The target is a SnoaL-like domain-containing protein from Gammaproteobacteria.

Target sequence: MDIEFAKNFSEEWIAAWNCHDIEQIISHYAAELEFTSPLIVARYADPDGTIYSREKLREYFLIGLTNNPALVFKLKQLLLGVNSLTLYYQNARGGETAECFEFNQNNKVIRSVSCYSF

Starting minibinder: GEEEERKAKIFAEAVAHLLHFMFEEIKEVKVQRVIVGGEVKFRLVLIYKSLAPPTEEDIREVRKALELNTPPEAKFEVKFGKEPNTLEVLILN

This is the structural model for those sequences.
């Protein structure tokens, strides 16, 4: 994973969420992807817990922004992998989230997994 | 059946994650399998960090979080738990 790309992605992604800018947030994602979260399982009663399209992901993220109008993420650590990275951050409710991202050749997110403190 | 119970358990675990995510004051959420009216259901025990008893406002906030973040057909019963620092959420369907 290119360190300069990873640093820029982390800053831009966090900033987009903190500006509540849905278009900037979703611009990081490929049109077809896999986004998995326990909150998706709860939201849709879907045991797969995975969203497969950017269009559906935009709708899901908008619900998150609407339900958390004071949302602020605070990055704690950037971790690097193979064509992947993890953002460890304080989430909108004061807990911790580890969000893992995998990228395609165009530097768009094609797979993401959200993990929450318990 | 077994498949429906597995799906209900997955949903219960996700609701536990949701409630712990939503409420920093919650220390832990335990998932319990219970028999209610001859049916397997899942009960969540919300254990608060403070030893002071949770209040009616805490019940209202938990109900609101469930309404906003789960499907409209999902039904819940929220009440004070057996232990002083707990709430219980029974997942009805």
């Amino acid at each position: 994973m290119d360190i300069e790309f990873a640093k820029n992605f982390s800053e831009e992604w966090i900033a987009a969420w903190n500006c509540h800018d849905i278009e900037q947030i979703i611009s990081h994602y490929a049109a077809e992807l896999e986004f998995t979260s326990p909150l998706i399982v709860a939201r849709y009663a879907d045991p797969d817990g995975t969203i497969y399209s950017r269009e559906k992901l935009r709708e899901y993220f908008l619900i998150g922004l609407t339900n958390n109008p004071a949302l602020v993420f605070k990055l704690k650590q950037l971790l690097l992998g193979v064509n992947s990275l993890t953002l460890y951050y304080q989430n909108a409710r004061g807990g911790e989230t580890a969000e893992c991202f995998e990228f395609n050749q165009n530097n768009k997110v094609i797979r993401s997994v959200s993990c929450y403190s318990f | 059946g077994e498949e429906e119970e597995r799906k209900a358990k997955i949903f219960a675990e996700a609701v536990a994650h949701l409630l712990h995510f939503m409420f920093e004051e919650i220390k832990e959420v335990k998932v319990q399998r219970v028999i209610v009216g001859g049916e397997v259901k899942f009960r969540l025990v919300l254990i608060y960090k403070s030893l002071a008893p949770p209040t009616e406002e805490d019940i209202r906030e938990v109900r609101k979080a469930l309404e906003l973040n789960t499907p409209p057909e999902a039904k819940f019963e929220v009440k004070f738990g057996k232990e002083p620092n707990t709430l219980e959420v029974l997942i009805l369907n």

All structures and outcomes here are model predictions, and none has been checked by experiment.

## Trial 1: Positions 11 and 69

The binder changes F to V at position 11 and N to D at position 69. F11, in its first helix, rests against target A42 and A45; N69, in its second, hydrogen-bonds to target R43 and N67.

The pair scores below the starting design, which remains the current lead. V11 trades A42 for target P47, while D69 forms a salt bridge with R43. Losing the aromatic ring may outweigh that charge pairing, though either change could be responsible.

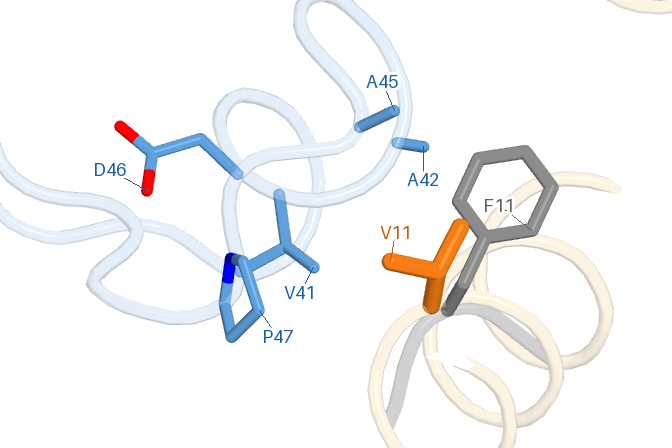
F to V at position 11 (old side chain gray, new orange), with target A42, A45 and P47 in blue. Here and below, any dashes link polar atoms that lie close in one sampled model; the text goes by what most predictions agree on, which may be fewer bonds.

## Trial 2: Position 14

A to G at position 14 removes a first-helix methyl group that presses against target V41 and A42.

Computed binding goes up sharply, making this the current lead. G14 only grazes target P38, V41 and A42. Glycine usually destabilizes helices, but here it may let the helix settle closer to the target.

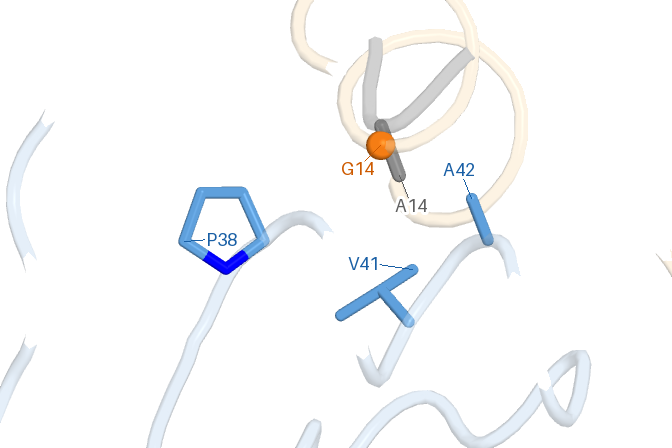
A to G at position 14, beside target P38, V41 and A42.

## Trial 3: Position 21

Next comes F to N at position 21, where the first helix sets a ring against target L39, N91, R93 and Y116.

The change is predicted to be very damaging. N21 keeps only Y116, probably because a short polar amide cannot cover the same surface.

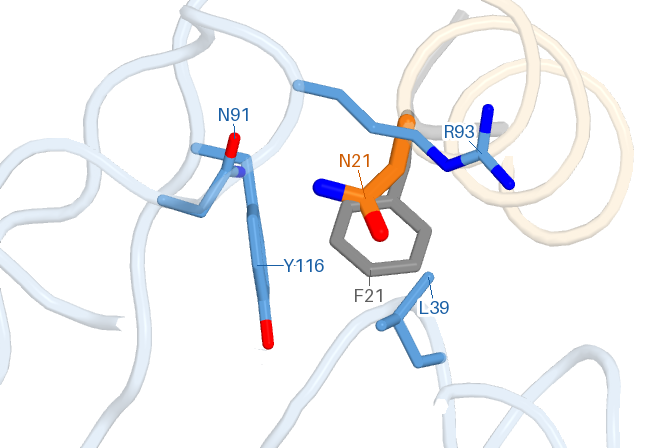
F to N at position 21, with target L39, N91, R93 and Y116.

## Trial 4: Positions 21 and 70

F to N at position 21 now accompanies T to L at position 70. F21 occupies the patch around target Y116, while loop residue T70 brushes target A42 and R43.

This design scores far below the current lead. L70 leans on A42, but N21 again reaches only Y116, and the loop contact apparently cannot replace the ring.

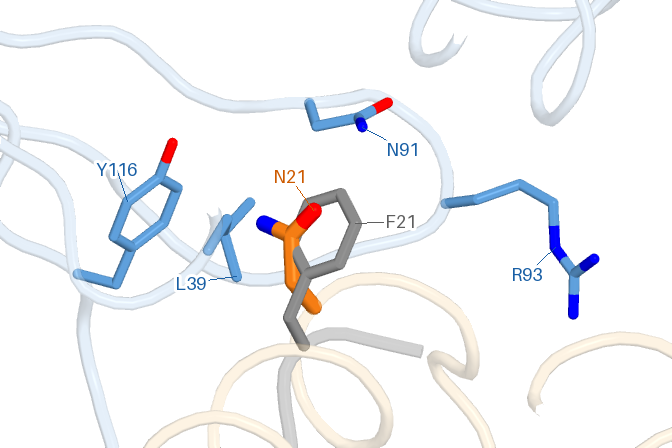
F to N at position 21, near target L39, N91, R93 and Y116.

## Trial 5: Positions 20 and 74

The changes are H to F at position 20 and A to K at position 74. H20, in the first helix, hydrogen-bonds to the target's S117 backbone and touches F118. Loop residue A74 has no steady partner.

Computed binding goes up, and both changes carry forward. F20 lies against S117 and F118, while K74 skims target A45. Aromatic packing plausibly outweighs the lost hydrogen bond, although neither change is tested alone.

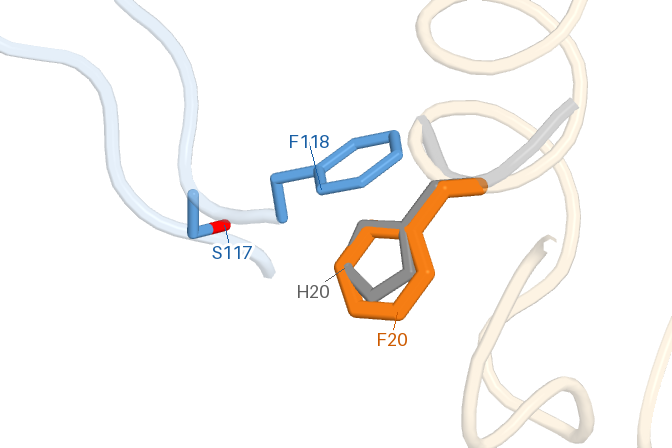
H to F at position 20, beside target S117 and F118.

## Trial 6: Position 21

With F20 next door, F to N at position 21 replaces the ring spanning target L39, N91, R93 and Y116.

The result scores below the current lead. N21 retains only Y116, and binder L18 loses L39, although binder E24 gains R93. The patch still seems to need a large hydrophobic group.

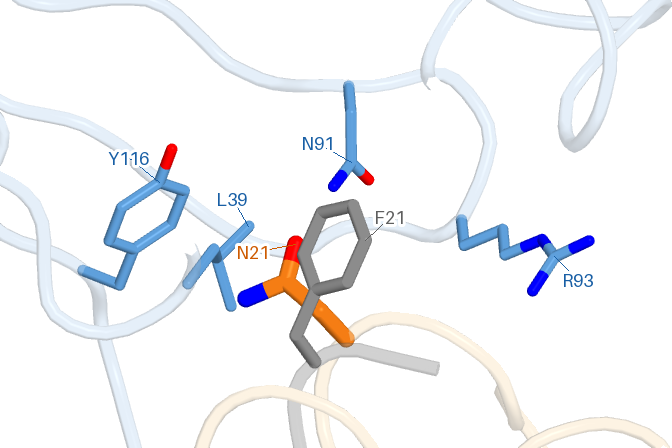
F to N at position 21, facing target L39, N91, R93 and Y116.

## Trial 7: Positions 10 and 29

This trial combines I to Y at position 10 with V to Y at position 29. First-helix I10 contacts target V41 and P47; V29, on the first strand, grazes target F118.

Computed binding goes down steeply. The binder cannot be placed reliably, so there are no contacts to explain the drop.

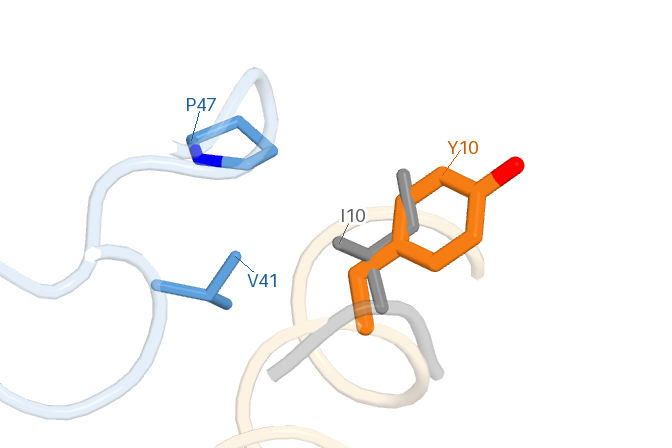
I to Y at position 10, with target V41 and P47.

## Trial 8: Positions 10 and 20

I to F at position 10 comes with F to M at position 20. The old residues meet target V41 and P47, and S117 and F118, respectively.

Together they are predicted to be highly damaging. F10 adds target D48, but M20 holds only F118, which binder A16 no longer touches. Extra bulk at 10, the missing ring at 20, or both may be the cause.

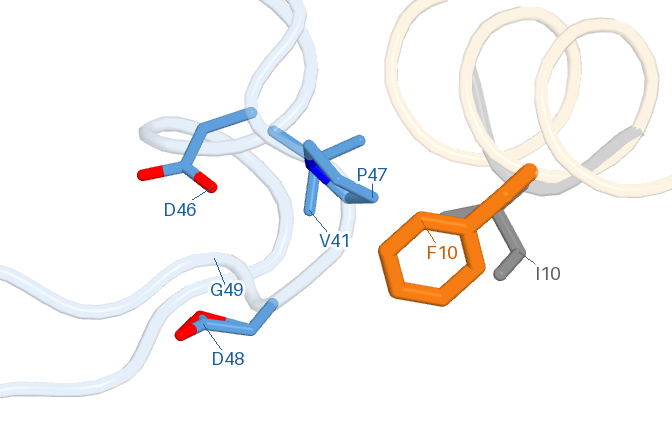
I to F at position 10, near target V41, P47 and D48.

## Trial 9: Positions 20 and 69

Here the changes are F to L at position 20 and N to L at position 69. F20 covers target S117 and F118, while N69 hydrogen-bonds to target R43 and N67.

The design scores far below the current lead. L20 has no steady contact, L69 merely brushes target A42, and binder K7, I10 and A16 lose contacts too. Leucine's side chain offers neither a ring nor hydrogen bonds, so both sites may loosen.

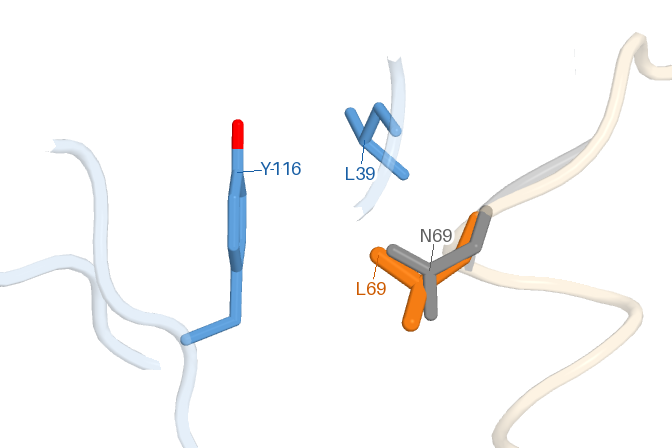
N to L at position 69, with target L39 and Y116 and the old binder overlaid on the new pose.

## Trial 10: Position 69

N to A at position 69 trims the residue that hydrogen-bonds to target R43 and N67.

Computed binding goes down a long way. The binder adopts a different pose, with A69 touching target Y60 and bonding backbone to backbone with target V41. This suggests that asparagine's polar contacts help orient the binder.

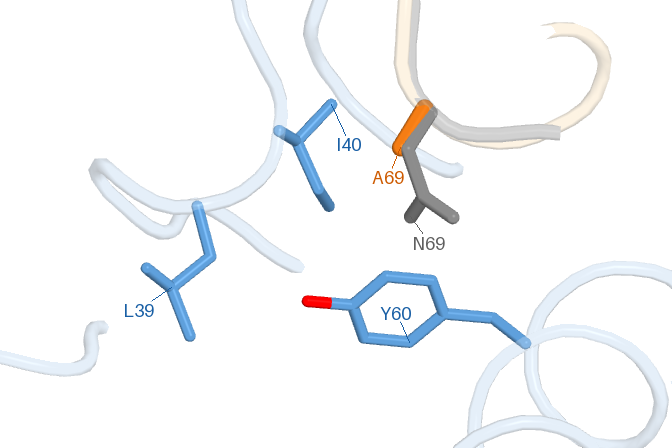
N to A at position 69, with target L39, I40 and Y60 and the old binder overlaid on the new pose.

## Trial 11: Position 68

L to S at position 68 alters a second-helix residue whose backbone hydrogen-bonds to target R43.

The change is predicted to be tolerated, scoring about level with the current lead, and is not kept. S68 makes the same bond, which likely explains why the side chain matters little.

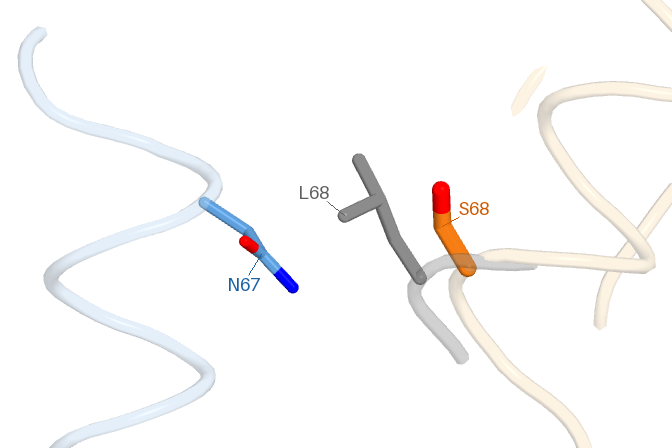
L to S at position 68, beside target N67.

## Trial 12: Position 17

H to I at position 17 replaces a first-helix residue lying against target P38 and F118.

This is predicted to be advantageous and becomes the current lead. I17 keeps both partners and adds target Y116, while binder V29 settles onto F118. A branched hydrocarbon probably suits these rings better than polar histidine does.

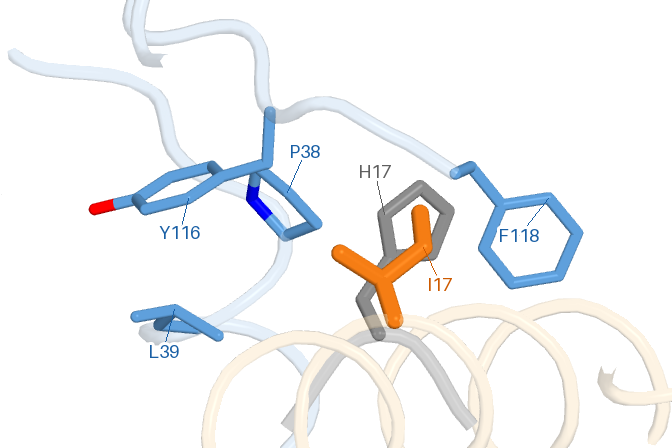
H to I at position 17, among target P38, Y116 and F118.

## Trial 13: Positions 17 and 22

I to L at position 17 is paired with M to F at position 22. I17 touches target P38, Y116 and F118; M22, further along the helix, hydrogen-bonds through its backbone to target R93.

The pair scores far below the current lead. F22 rests on R93, but binder L17, A16 and V29 all lose F118, and N69's hydrogen bonds rearrange. Either change might unsettle the packing around F118.

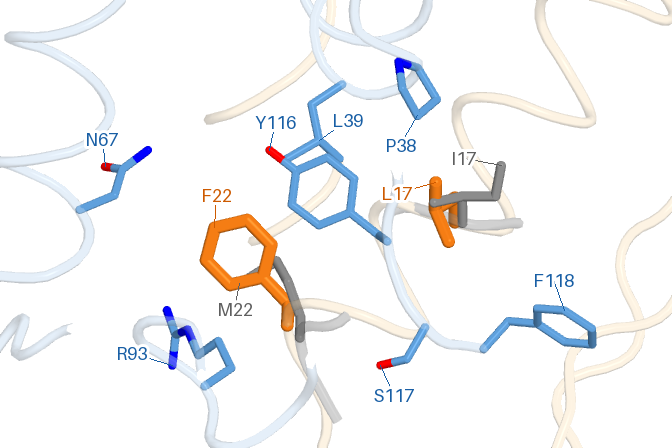
I to L at position 17 and M to F at position 22, with target P38, R93, Y116 and F118.

## Trial 14: Position 22

M to Q at position 22 puts a polar side chain where the backbone bonds to target R93.

Computed binding is essentially unchanged, and M22 stays. Q22 only skims R93, suggesting that this bond contributes little.

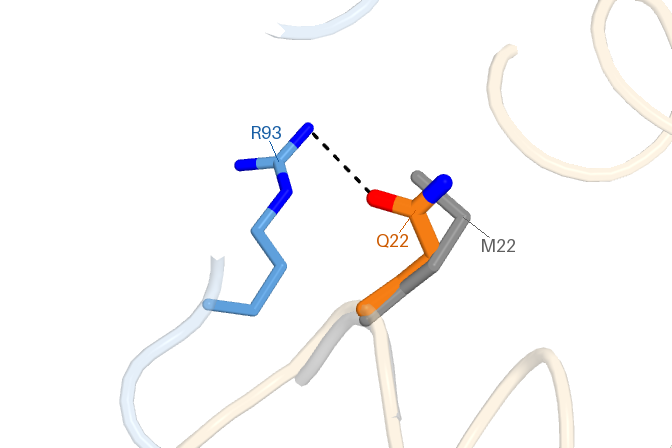
M to Q at position 22, beside target R93.

## Trial 15: Positions 11 and 14

F to V at position 11 joins G to I at position 14. F11 contacts target A42 and A45, while G14 grazes target P38, V41 and A42.

The combination is predicted to be severely damaging, and no reliable pose emerges. Isoleucine may not fit where even alanine scores far below glycine, though V11 could contribute.

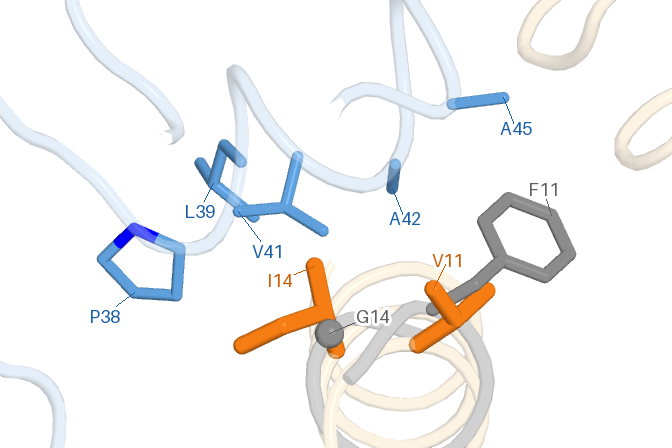
G to I at position 14 and F to V at position 11, with target P38, V41, A42 and A45.

## Trial 16: Positions 21 and 70

The changes are F to V at position 21 and T to V at position 70. F21 spans target L39, N91, R93 and Y116; T70 brushes target A42 and R43.

Computed binding goes down. V70 makes the same light contacts, V21 keeps only Y116, and binder N69's hydrogen bonds shift. Valine is hydrophobic but probably too small at 21, although its effect is not isolated.

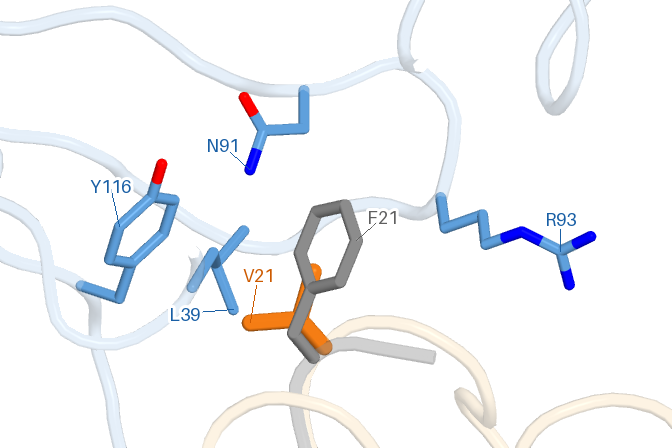
F to V at position 21, with target L39, N91, R93 and Y116.

## What this target wants

The best design, from trial 12, scores far above the start. It carries A to G at position 14, H to I at position 17, H to F at position 20 and A to K at position 74.

Final sequence: GEEEERKAKIFAEGVAILLFFMFEEIKEVKVQRVIVGGEVKFRLVLIYKSLAPPTEEDIREVRKALELNTPPEKKFEVKFGKEPNTLEVLILN

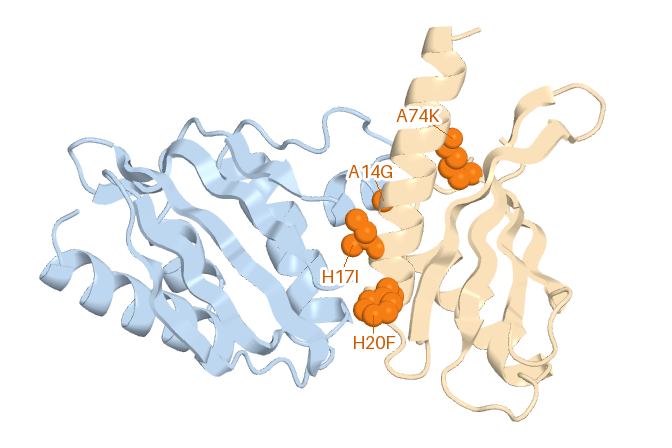
The final complex, with the target pale blue, the binder pale orange and changed side chains as orange spheres.

The predictions favor a largely hydrophobic face on the binder's first helix. I10, F11 and L18 cover the target between L39 and P47, with tiny glycine at 14. Isoleucine at 17 and phenylalanine at 20 meet the target's end, Y116 to F118, while a large ring at 21 spans L39, N91, R93 and Y116. On the second helix, the preference is for asparagine at 69, hydrogen-bonded to target R43, with nearby binder P71 resting on R43, Y44 and A45.

Serine at 68 and glutamine at 22 appear tolerated. The predictions argue against shrinking F21 or removing N69's amide. Less certainly, because the evidence comes from paired changes, they also disfavor aromatics at 10, valine at 11, bulk at 14 and loss of the ring at 20.